A seminar walk across a tryptophan-rich face

Begin with Trp82 of the target: a broad, flat, aromatic side chain on a loop, able to stack against greasy groups and also to form a hydrogen bond through its ring nitrogen. It belongs to the ribosomal protein L11 methyltransferase of a gammaproteobacterium, and it has company. Trp4, Trp86 and Trp105 lie on the same face, with acidic residues such as Glu20, Asp21, Glu48 and Glu75 spread among them. A binder here must satisfy both grease and negative charge.

Target sequence: MQQWHQLEFTLKSKFFDIVEDYLFNNHAGSVTRIDKSDDIVSIVVLYENHHNIELIITILEQEFKDILTSQINYEVIKDQQWEAAWLYDYEPIEIGKNIVVYPNWRQPPQDNKHTYIIVDPSIAFGCGNHETTKMCLEWLEMYVTKNSTVLDYGCGTGVLAIGAVKLGAKYAEGIDIDPNSIESSQKNAQENGVTEKTQFSDNPPTQKFDLVVANIFSNVLISLVENITTSLKQGGRLALSGIIENQVDEVQEVFTKHGISFEQPKQLGQWFLLDGIKNGF

Our binder was a 68-residue miniprotein. Its first helix lay over the tryptophans, while its third strand paired with the target strand around Val31 and Arg33.

Starting binder: QRARLSRRNLRLLRLTLPRQASDIPAPPRFSVERDQRRNPDRLRVPVTARRRDGSIISFIVYQPAPAR

The two are predicted to dock like this:
């Protein structure tokens, strides 16, 4: 069983690079930086069990005494002490009939057997919203055609817009108010080779779409009902998710008043997907 | 720039991420890149997560890059 030696301390932020270099020159396995303020950083460093940790601690205290802003906290960590194993057991995730989702540190096969989507692991392997992403991708697989235009309303990291293009959509757009989401989506689209068929922004949609998918919380869906429904072409199809059982009726009622006719809701775990079509007048 | 993870790199992330983000409902978001601006022989892994109370935590994990 491998053991790790964790050291934790704070220092003046202007000296981080010097201390980091020292730690790596002494073969640190990792150095974690946590900003506490503009002037103070916390360092967590991991050393393998074959290092002389007592000597490392002694030198840190002697060489950097006037730089350190805390005592050095030391802890031994065994490999089996952490609670989240999701990084170890990342298997590609099969979704629907033909989608296979890979984490962004793995390379999917370069064959044509499946629709391969590369995602940030937090999208594919989280709690809570994992079921809604799966249902939305299955919905896209069912309805996307080569002529489809798709809007991902509240796109986050862009997985649904990217998935739509990988499934064969002509064009997909993702919108989100968070600039970090836009940056993430653009990077993810490039990694999946779909930059030329996607657009991500915090602006209103550039057109009306054949398909609209919104995987966001129900109170946000309700507040955006007019924006979402006006983004959909007449006869276009809408998927709404991020909804739990006691929210279904209200979301359906609000969107029905804005011209949506819903099919029977789909469910996975505690999560629902509402599938509807925009009526003519 | 995207960087490749070794088994050692992944093992160390596995040890680090849960300890800094133990009260979150989902895996943290992170990316892996070479630290081109400061030291390209290192990986830079910025991490963000949302806690159950809605607050955001952020930190950066640095690791030796695997040989090319």

The affinity effects I describe are plausible, but they are only predictions; the structures were computed too, and nothing was measured.

The first step made one change, P18E. Pro18, on the binder's first helix, had packed on the target's Trp82 and Ala84. The change was expected to enhance affinity, and it became the current lead. Glu18 still packed on Trp82 and now hydrogen-bonded to it as well. That polar contact, which proline's hydrocarbon side chain could not offer, probably helped.

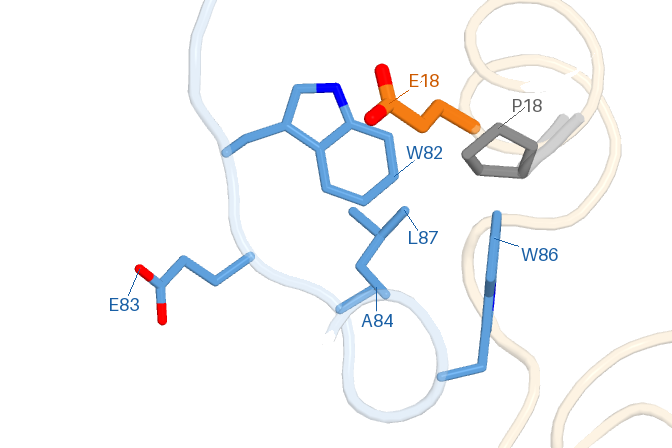
P18E, with the old side chain in gray, the new one in orange and target residues, including Trp82 and Trp86, in blue. Dashes in these pictures mark polar contacts in a single prediction; the discussion ignores those that don't recur across predictions.

Next came L15I, one helical turn earlier. Leu15 had packed on the target's Trp4 and Leu46. Predicted affinity rose again, and Ile15 was carried forward. It kept both contacts, as one greasy side chain replacing another might. The binder's Phe30 gained packing on Phe125, while Pro27 lost its contact with Trp86, so the contacts alone don't explain the gain.

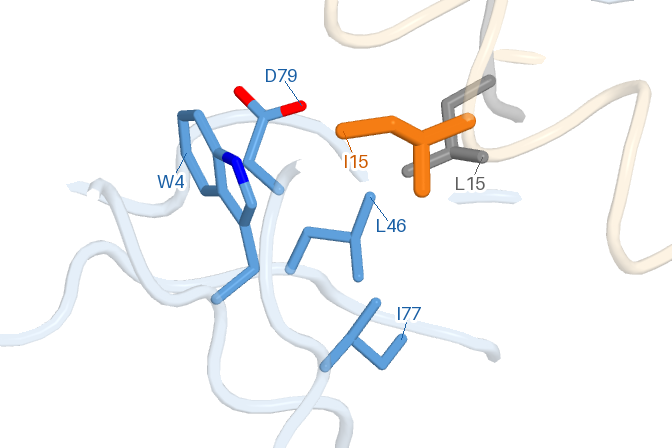
L15I beside the target's Trp4, Leu46, Ile77 and Asp79.

The third step combined L12A, L17K and E18A on the helix. Leu12 had packed on the target's Trp4, Gly29 and Leu46; Leu17 on Trp86; and Glu18 had its contacts with Trp82. Predicted affinity fell sharply, and the lead stayed as it was. The model could not place this variant reliably, so we can't read its new contacts. Losing greasy bulk at 12 and putting a charge at 17 may both have hurt, but the trio can't be separated.

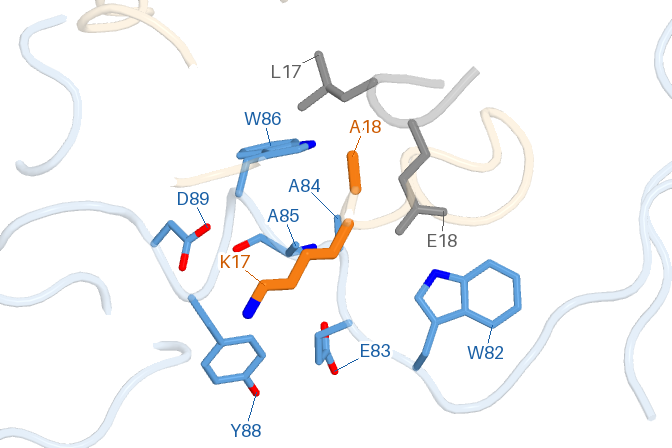
E18A and L17K, the variant laid onto the earlier design's pose, with target residues including Trp82 and Trp86.

Then T16V, A21L and P64R were made together. Thr16 had packed on the target's Thr32, Ala21 had no lasting contact, and Pro64, on the third strand, had packed on Phe24. Together they were expected to enhance affinity, and all three joined the current lead. Val16 kept its contact and Leu21 made no lasting one. Arg64's side chain hydrogen-bonded to the backbone of Phe24, a plausible source of the gain, though the three were never tested apart.

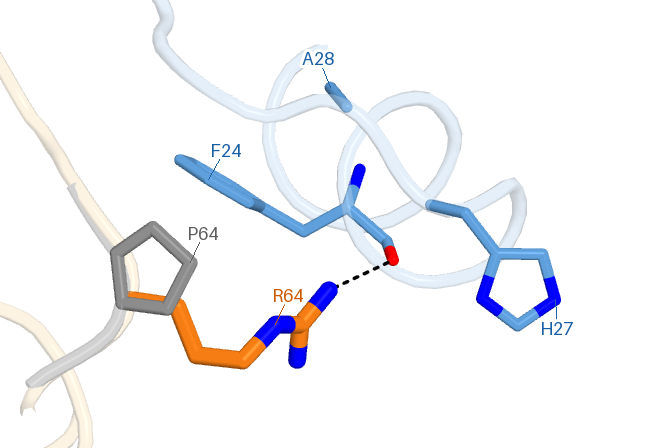
P64R, the old binder laid onto the new pose, near the target's Phe24, His27 and Ala28.

The following step was R7M. Arg7 had only grazed the target's Trp105. Predicted affinity was practically unchanged, and arginine stayed. Met7 merely skimmed Asp120 and Lys187. A side chain with so little to hold probably had little to lose.

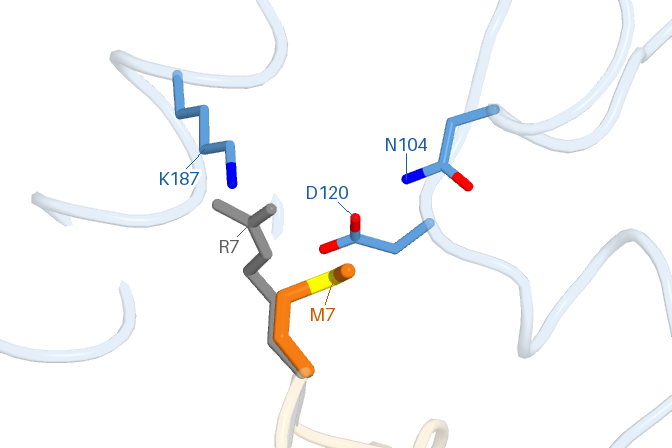
R7M, the old binder laid onto the new pose, with the target's Asn104, Asp120 and Lys187.

L12I went back to the helix, where Leu12 sat on the target's Trp4, Gly29 and Leu46. Predicted affinity held level, and the lead kept its leucine. Ile12 retained Trp4 and Gly29 but let go of Leu46. Most of the greasy contact survived, which may be why so little moved.

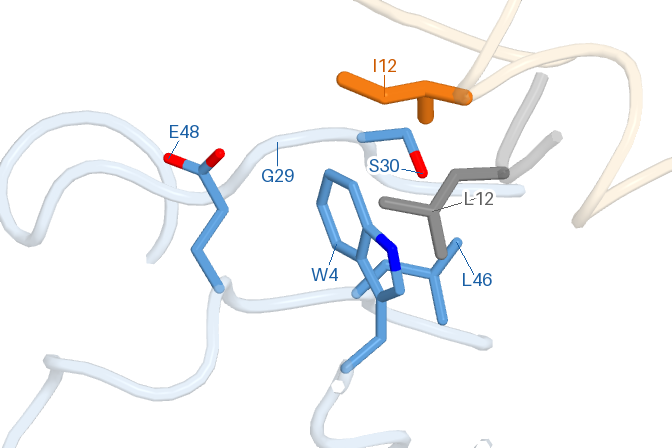
L12I with the target's Trp4, Gly29, Ser30, Leu46 and Glu48.

L10S came next. Leu10 had packed on the target's Tyr90 and Trp105. Again there was no real shift in predicted affinity, and leucine was retained. Ser10 only brushed Asp120. On paper, trading that greasy contact for a small polar group looks costly; the contacts don't tell us why it wasn't.

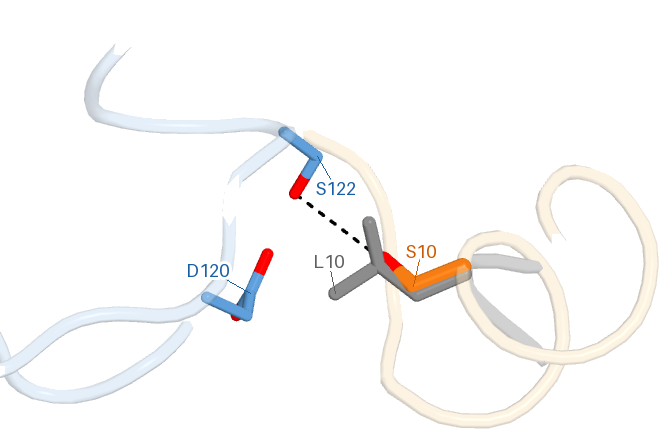
L10S, the old binder laid onto the new pose, with the target's Asp120 and Ser122.

In P25A, the change fell on a loop, where Pro25 had lightly touched the target's Ile244 and Trp271. Predicted affinity stayed about where it was, so the lead didn't change. Ala25 made no lasting contact, which suggests this spot lies at the margin of the interface.

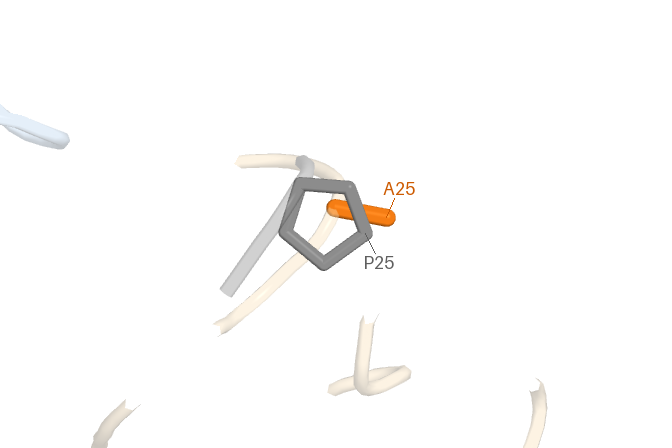
P25A, the old binder laid onto the new pose, with no target residue close enough to be drawn.

The next step joined L10P, E18A and R19Q. Leu10 had its aromatic neighbors, Tyr90 and Trp105; Glu18 both packed on and hydrogen-bonded to Trp82; and Arg19 hydrogen-bonded to the target's Gln6, formed a salt bridge with Glu75 and packed on Ile77. Predicted affinity was lower, and none of the three was kept. Pro10 had no lasting contact, Ala18 kept only packing, and Gln19 kept only Ile77. Neutral glutamine cannot replace arginine's salt bridge, a likely part of the loss.

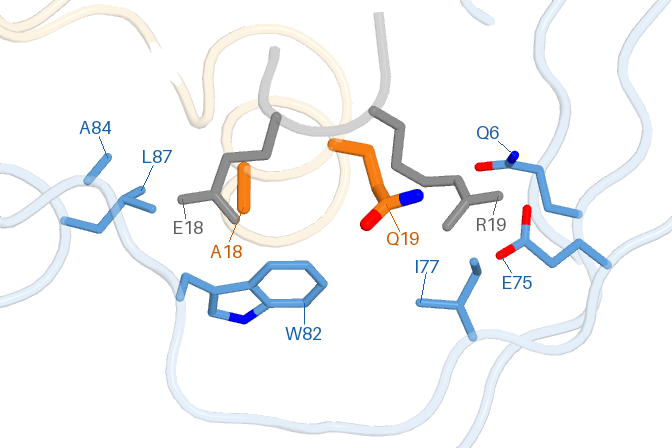
R19Q and E18A with target residues including Gln6, Glu75, Ile77 and Trp82.

Q63R stood alone, on the third strand. Gln63 had packed on the target's Ser30. The change was expected to reduce affinity greatly, and glutamine stayed. Yet Arg63 still packed on Ser30 and added a side-chain hydrogen bond to the backbone of Gly29. Contacts were lost elsewhere, but the same ones had vanished harmlessly with L12I, so the size of the drop remains unexplained.

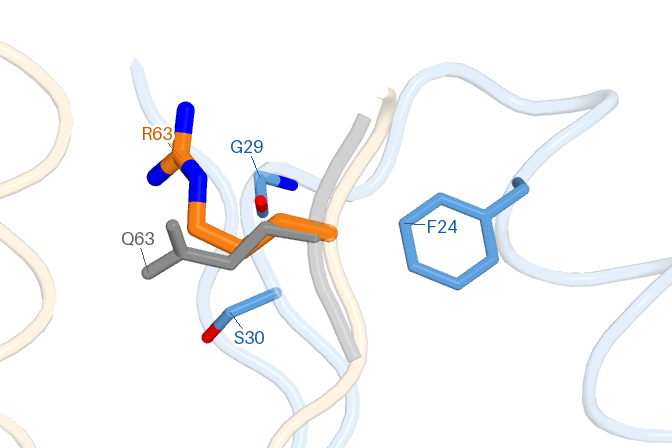
Q63R, the old binder laid onto the new pose, with the target's Phe24, Gly29 and Ser30.

A26D, R42L and R64H followed as a set. Ala26 had grazed the target's Phe217 and Trp271; Arg42 had salt-bridged Glu20 and Asp21 and packed on Phe24; Arg64 had held Phe24's backbone. Predicted affinity barely moved, and the lead was left alone. Asp26 made no lasting contact, while Leu42 and His64 both packed on Phe24. That retained packing may have offset the lost polar contacts.

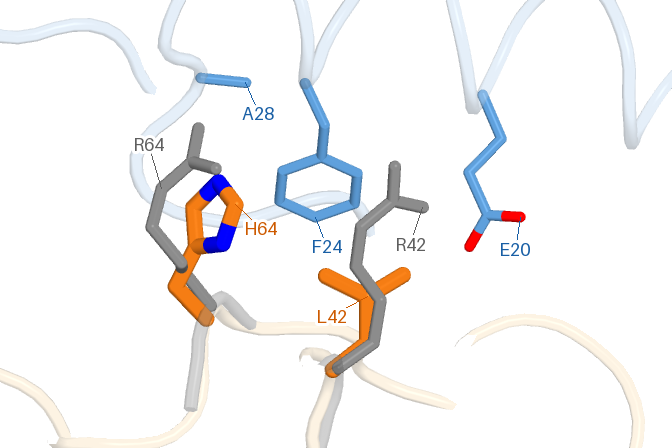
R42L and R64H, the old binder laid onto the new pose, with the target's Glu20, Phe24 and Ala28.

Then E18S, F30V and Q63R were combined. Glu18 had its place on Trp82, Phe30 packed on the target's Phe125 and Gly126, and Gln63 on Ser30. Predicted affinity fell, and the lead stood. Ser18 still packed on Trp82 and hydrogen-bonded to its backbone; Val30 kept only Phe125; Arg63 again reached Gly29. Since Q63R had done badly alone, it is the likeliest culprit, though not a proven one.

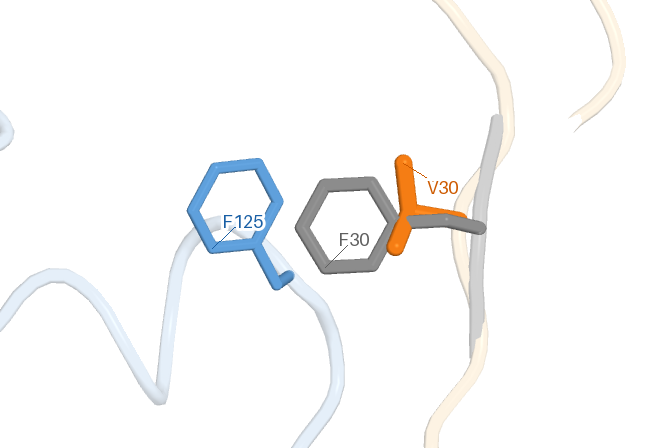
F30V, the old binder laid onto the new pose, with the target's Phe125.

The next set was L12I, E18S and Q36E. Leu12 and Glu18 had their familiar contacts with Trp4, Gly29, Leu46 and Trp82, and Gln36, on a loop, had no lasting one. Together they were expected to enhance affinity, and all three entered the current lead. Ile12 kept Trp4 and Gly29, and Ser18 kept its packing on Trp82. As the pose shifted, Arg2 met the target's Asn104, Leu5 met Trp105, and Arg19 reached Trp82. Those added contacts may explain the gain; no single change can claim it.

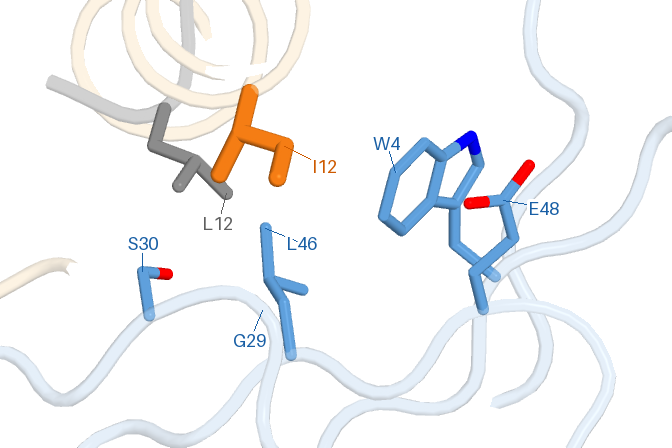
L12I with the target's Trp4, Gly29, Ser30, Leu46 and Glu48.

I12V, V16L and R19K were tried next. Ile12 packed on the target's Trp4 and Gly29; Val16 only skimmed Ser30, Thr32 and Leu46; Arg19 held Gln6 and Glu75 and packed on Ile77 and Trp82. Predicted affinity dropped steeply, and the lead remained. Val12 lost Gly29, Leu16 packed on Thr32 and Leu46, and Lys19 kept the salt bridge but not the hydrogen bond to Gln6. Lysine's positive charge would preserve the former, so the missing hydrogen bond may have mattered.

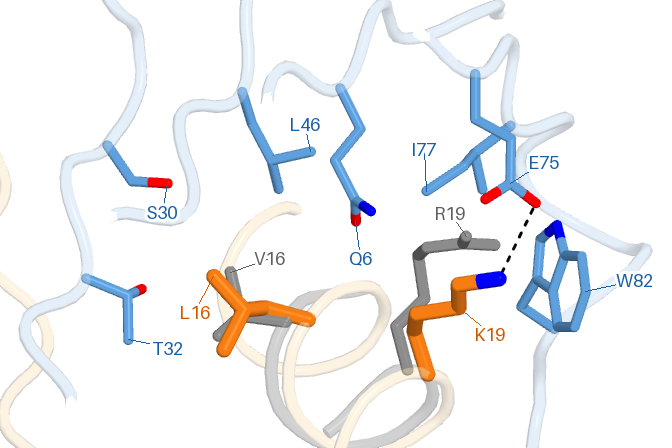
R19K and V16L, the old binder laid onto the new pose, with target residues including Gln6, Glu75, Ile77 and Trp82.

Another trio was L17A, Q20D and I60M. Leu17 packed on the target's Trp86 and Leu87, Gln20 brushed Ile34 and Val44, and Ile60's backbone paired with Arg33. The trio was expected to reduce affinity severely, so the lead was unchanged. Ala17 touched only Trp86, Asp20 grazed Ile34, and Met60 preserved the backbone pairing. The smaller side chain at 17 is a reasonable suspect.

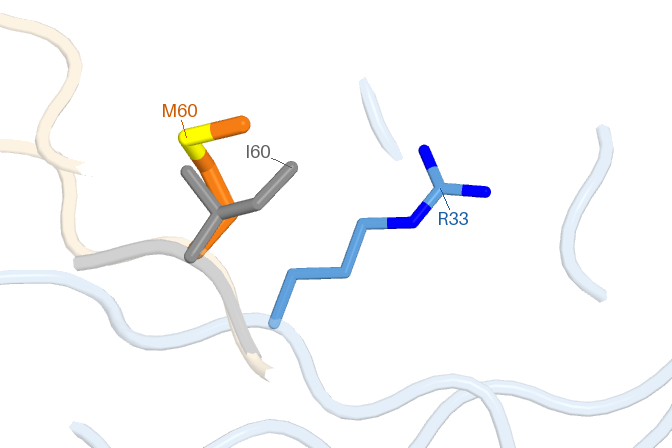
I60M, the old binder laid onto the new pose, with the target's Arg33.

R19M, R42Y and Y62A came together next. Arg19 had its polar and greasy contacts, Arg42 its salt bridges to Glu20 and Asp21, and Tyr62 packed on the target's Phe16 and Phe24 while its backbone paired with Val31. Predicted affinity was lower, and the lead held. Met19 packed on Gln6 and Ile77, Tyr42 hydrogen-bonded to Asp21, and Ala62 kept Phe24 and the backbone pairing but lost Phe16. Two positive charges had left an acidic site, which probably contributed.

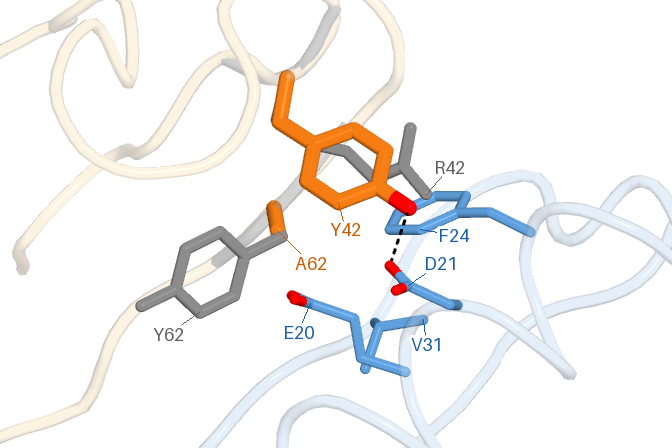
Y62A and R42Y, the old binder laid onto the new pose, with the target's Glu20, Asp21, Phe24 and Val31.

The last step was V16G. Val16 had only skimmed the target's Ser30, Thr32 and Leu46. Predicted affinity was essentially the same, and valine stayed. Gly16 just grazed Leu46, while the binder's Val61 picked up packing on Thr32, which may have compensated.

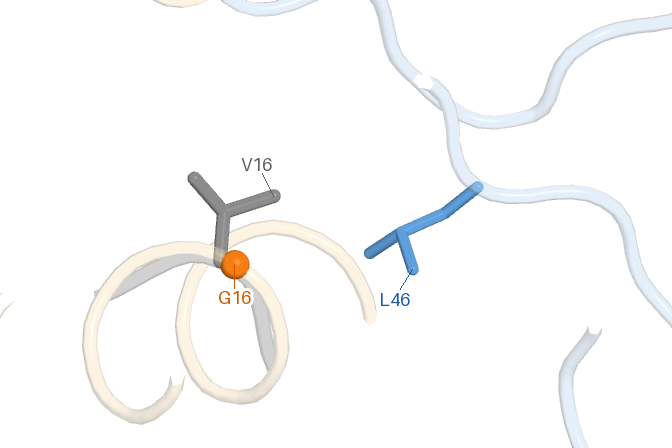
V16G, the old binder laid onto the new pose, with the target's Leu46.

So the overall best was the lead set by L12I, E18S and Q36E, on top of L15I, T16V, A21L and P64R. Its predicted affinity was far higher than the starting binder's.

Final binder: QRARLSRRNLRILRIVLSRQLSDIPAPPRFSVERDERRNPDRLRVPVTARRRDGSIISFIVYQRAPAR

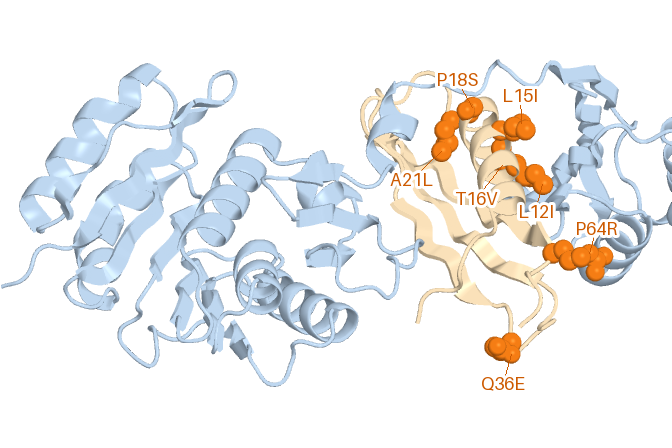
The whole final complex, target in pale blue and binder in pale orange, with side chains that differ from the start as orange spheres.

What does this target want? The predictions favor a greasy helix face: isoleucine at 15 against Trp4 and Leu46, leucine or isoleucine at 12, and leucine at 17 over Trp86, since alanine and lysine there both appeared in badly failing sets. At 18, beside Trp82, glutamate beat proline, and serine worked in one set but not another; alanine appeared only in losing ones. Keep arginine at 19, facing Gln6 and Glu75: glutamine, lysine and methionine all came in losing sets, though never alone. Arginine at 42 suits the acidic pair Glu20 and Asp21, but leucine was tolerated within one set. At 64, arginine came in with a gain, and histidine was tolerated in company. Avoid arginine at 63, the clearest single warning. Positions 7, 10, 16 and 25 each tolerated a single replacement, so they look like freer places to experiment.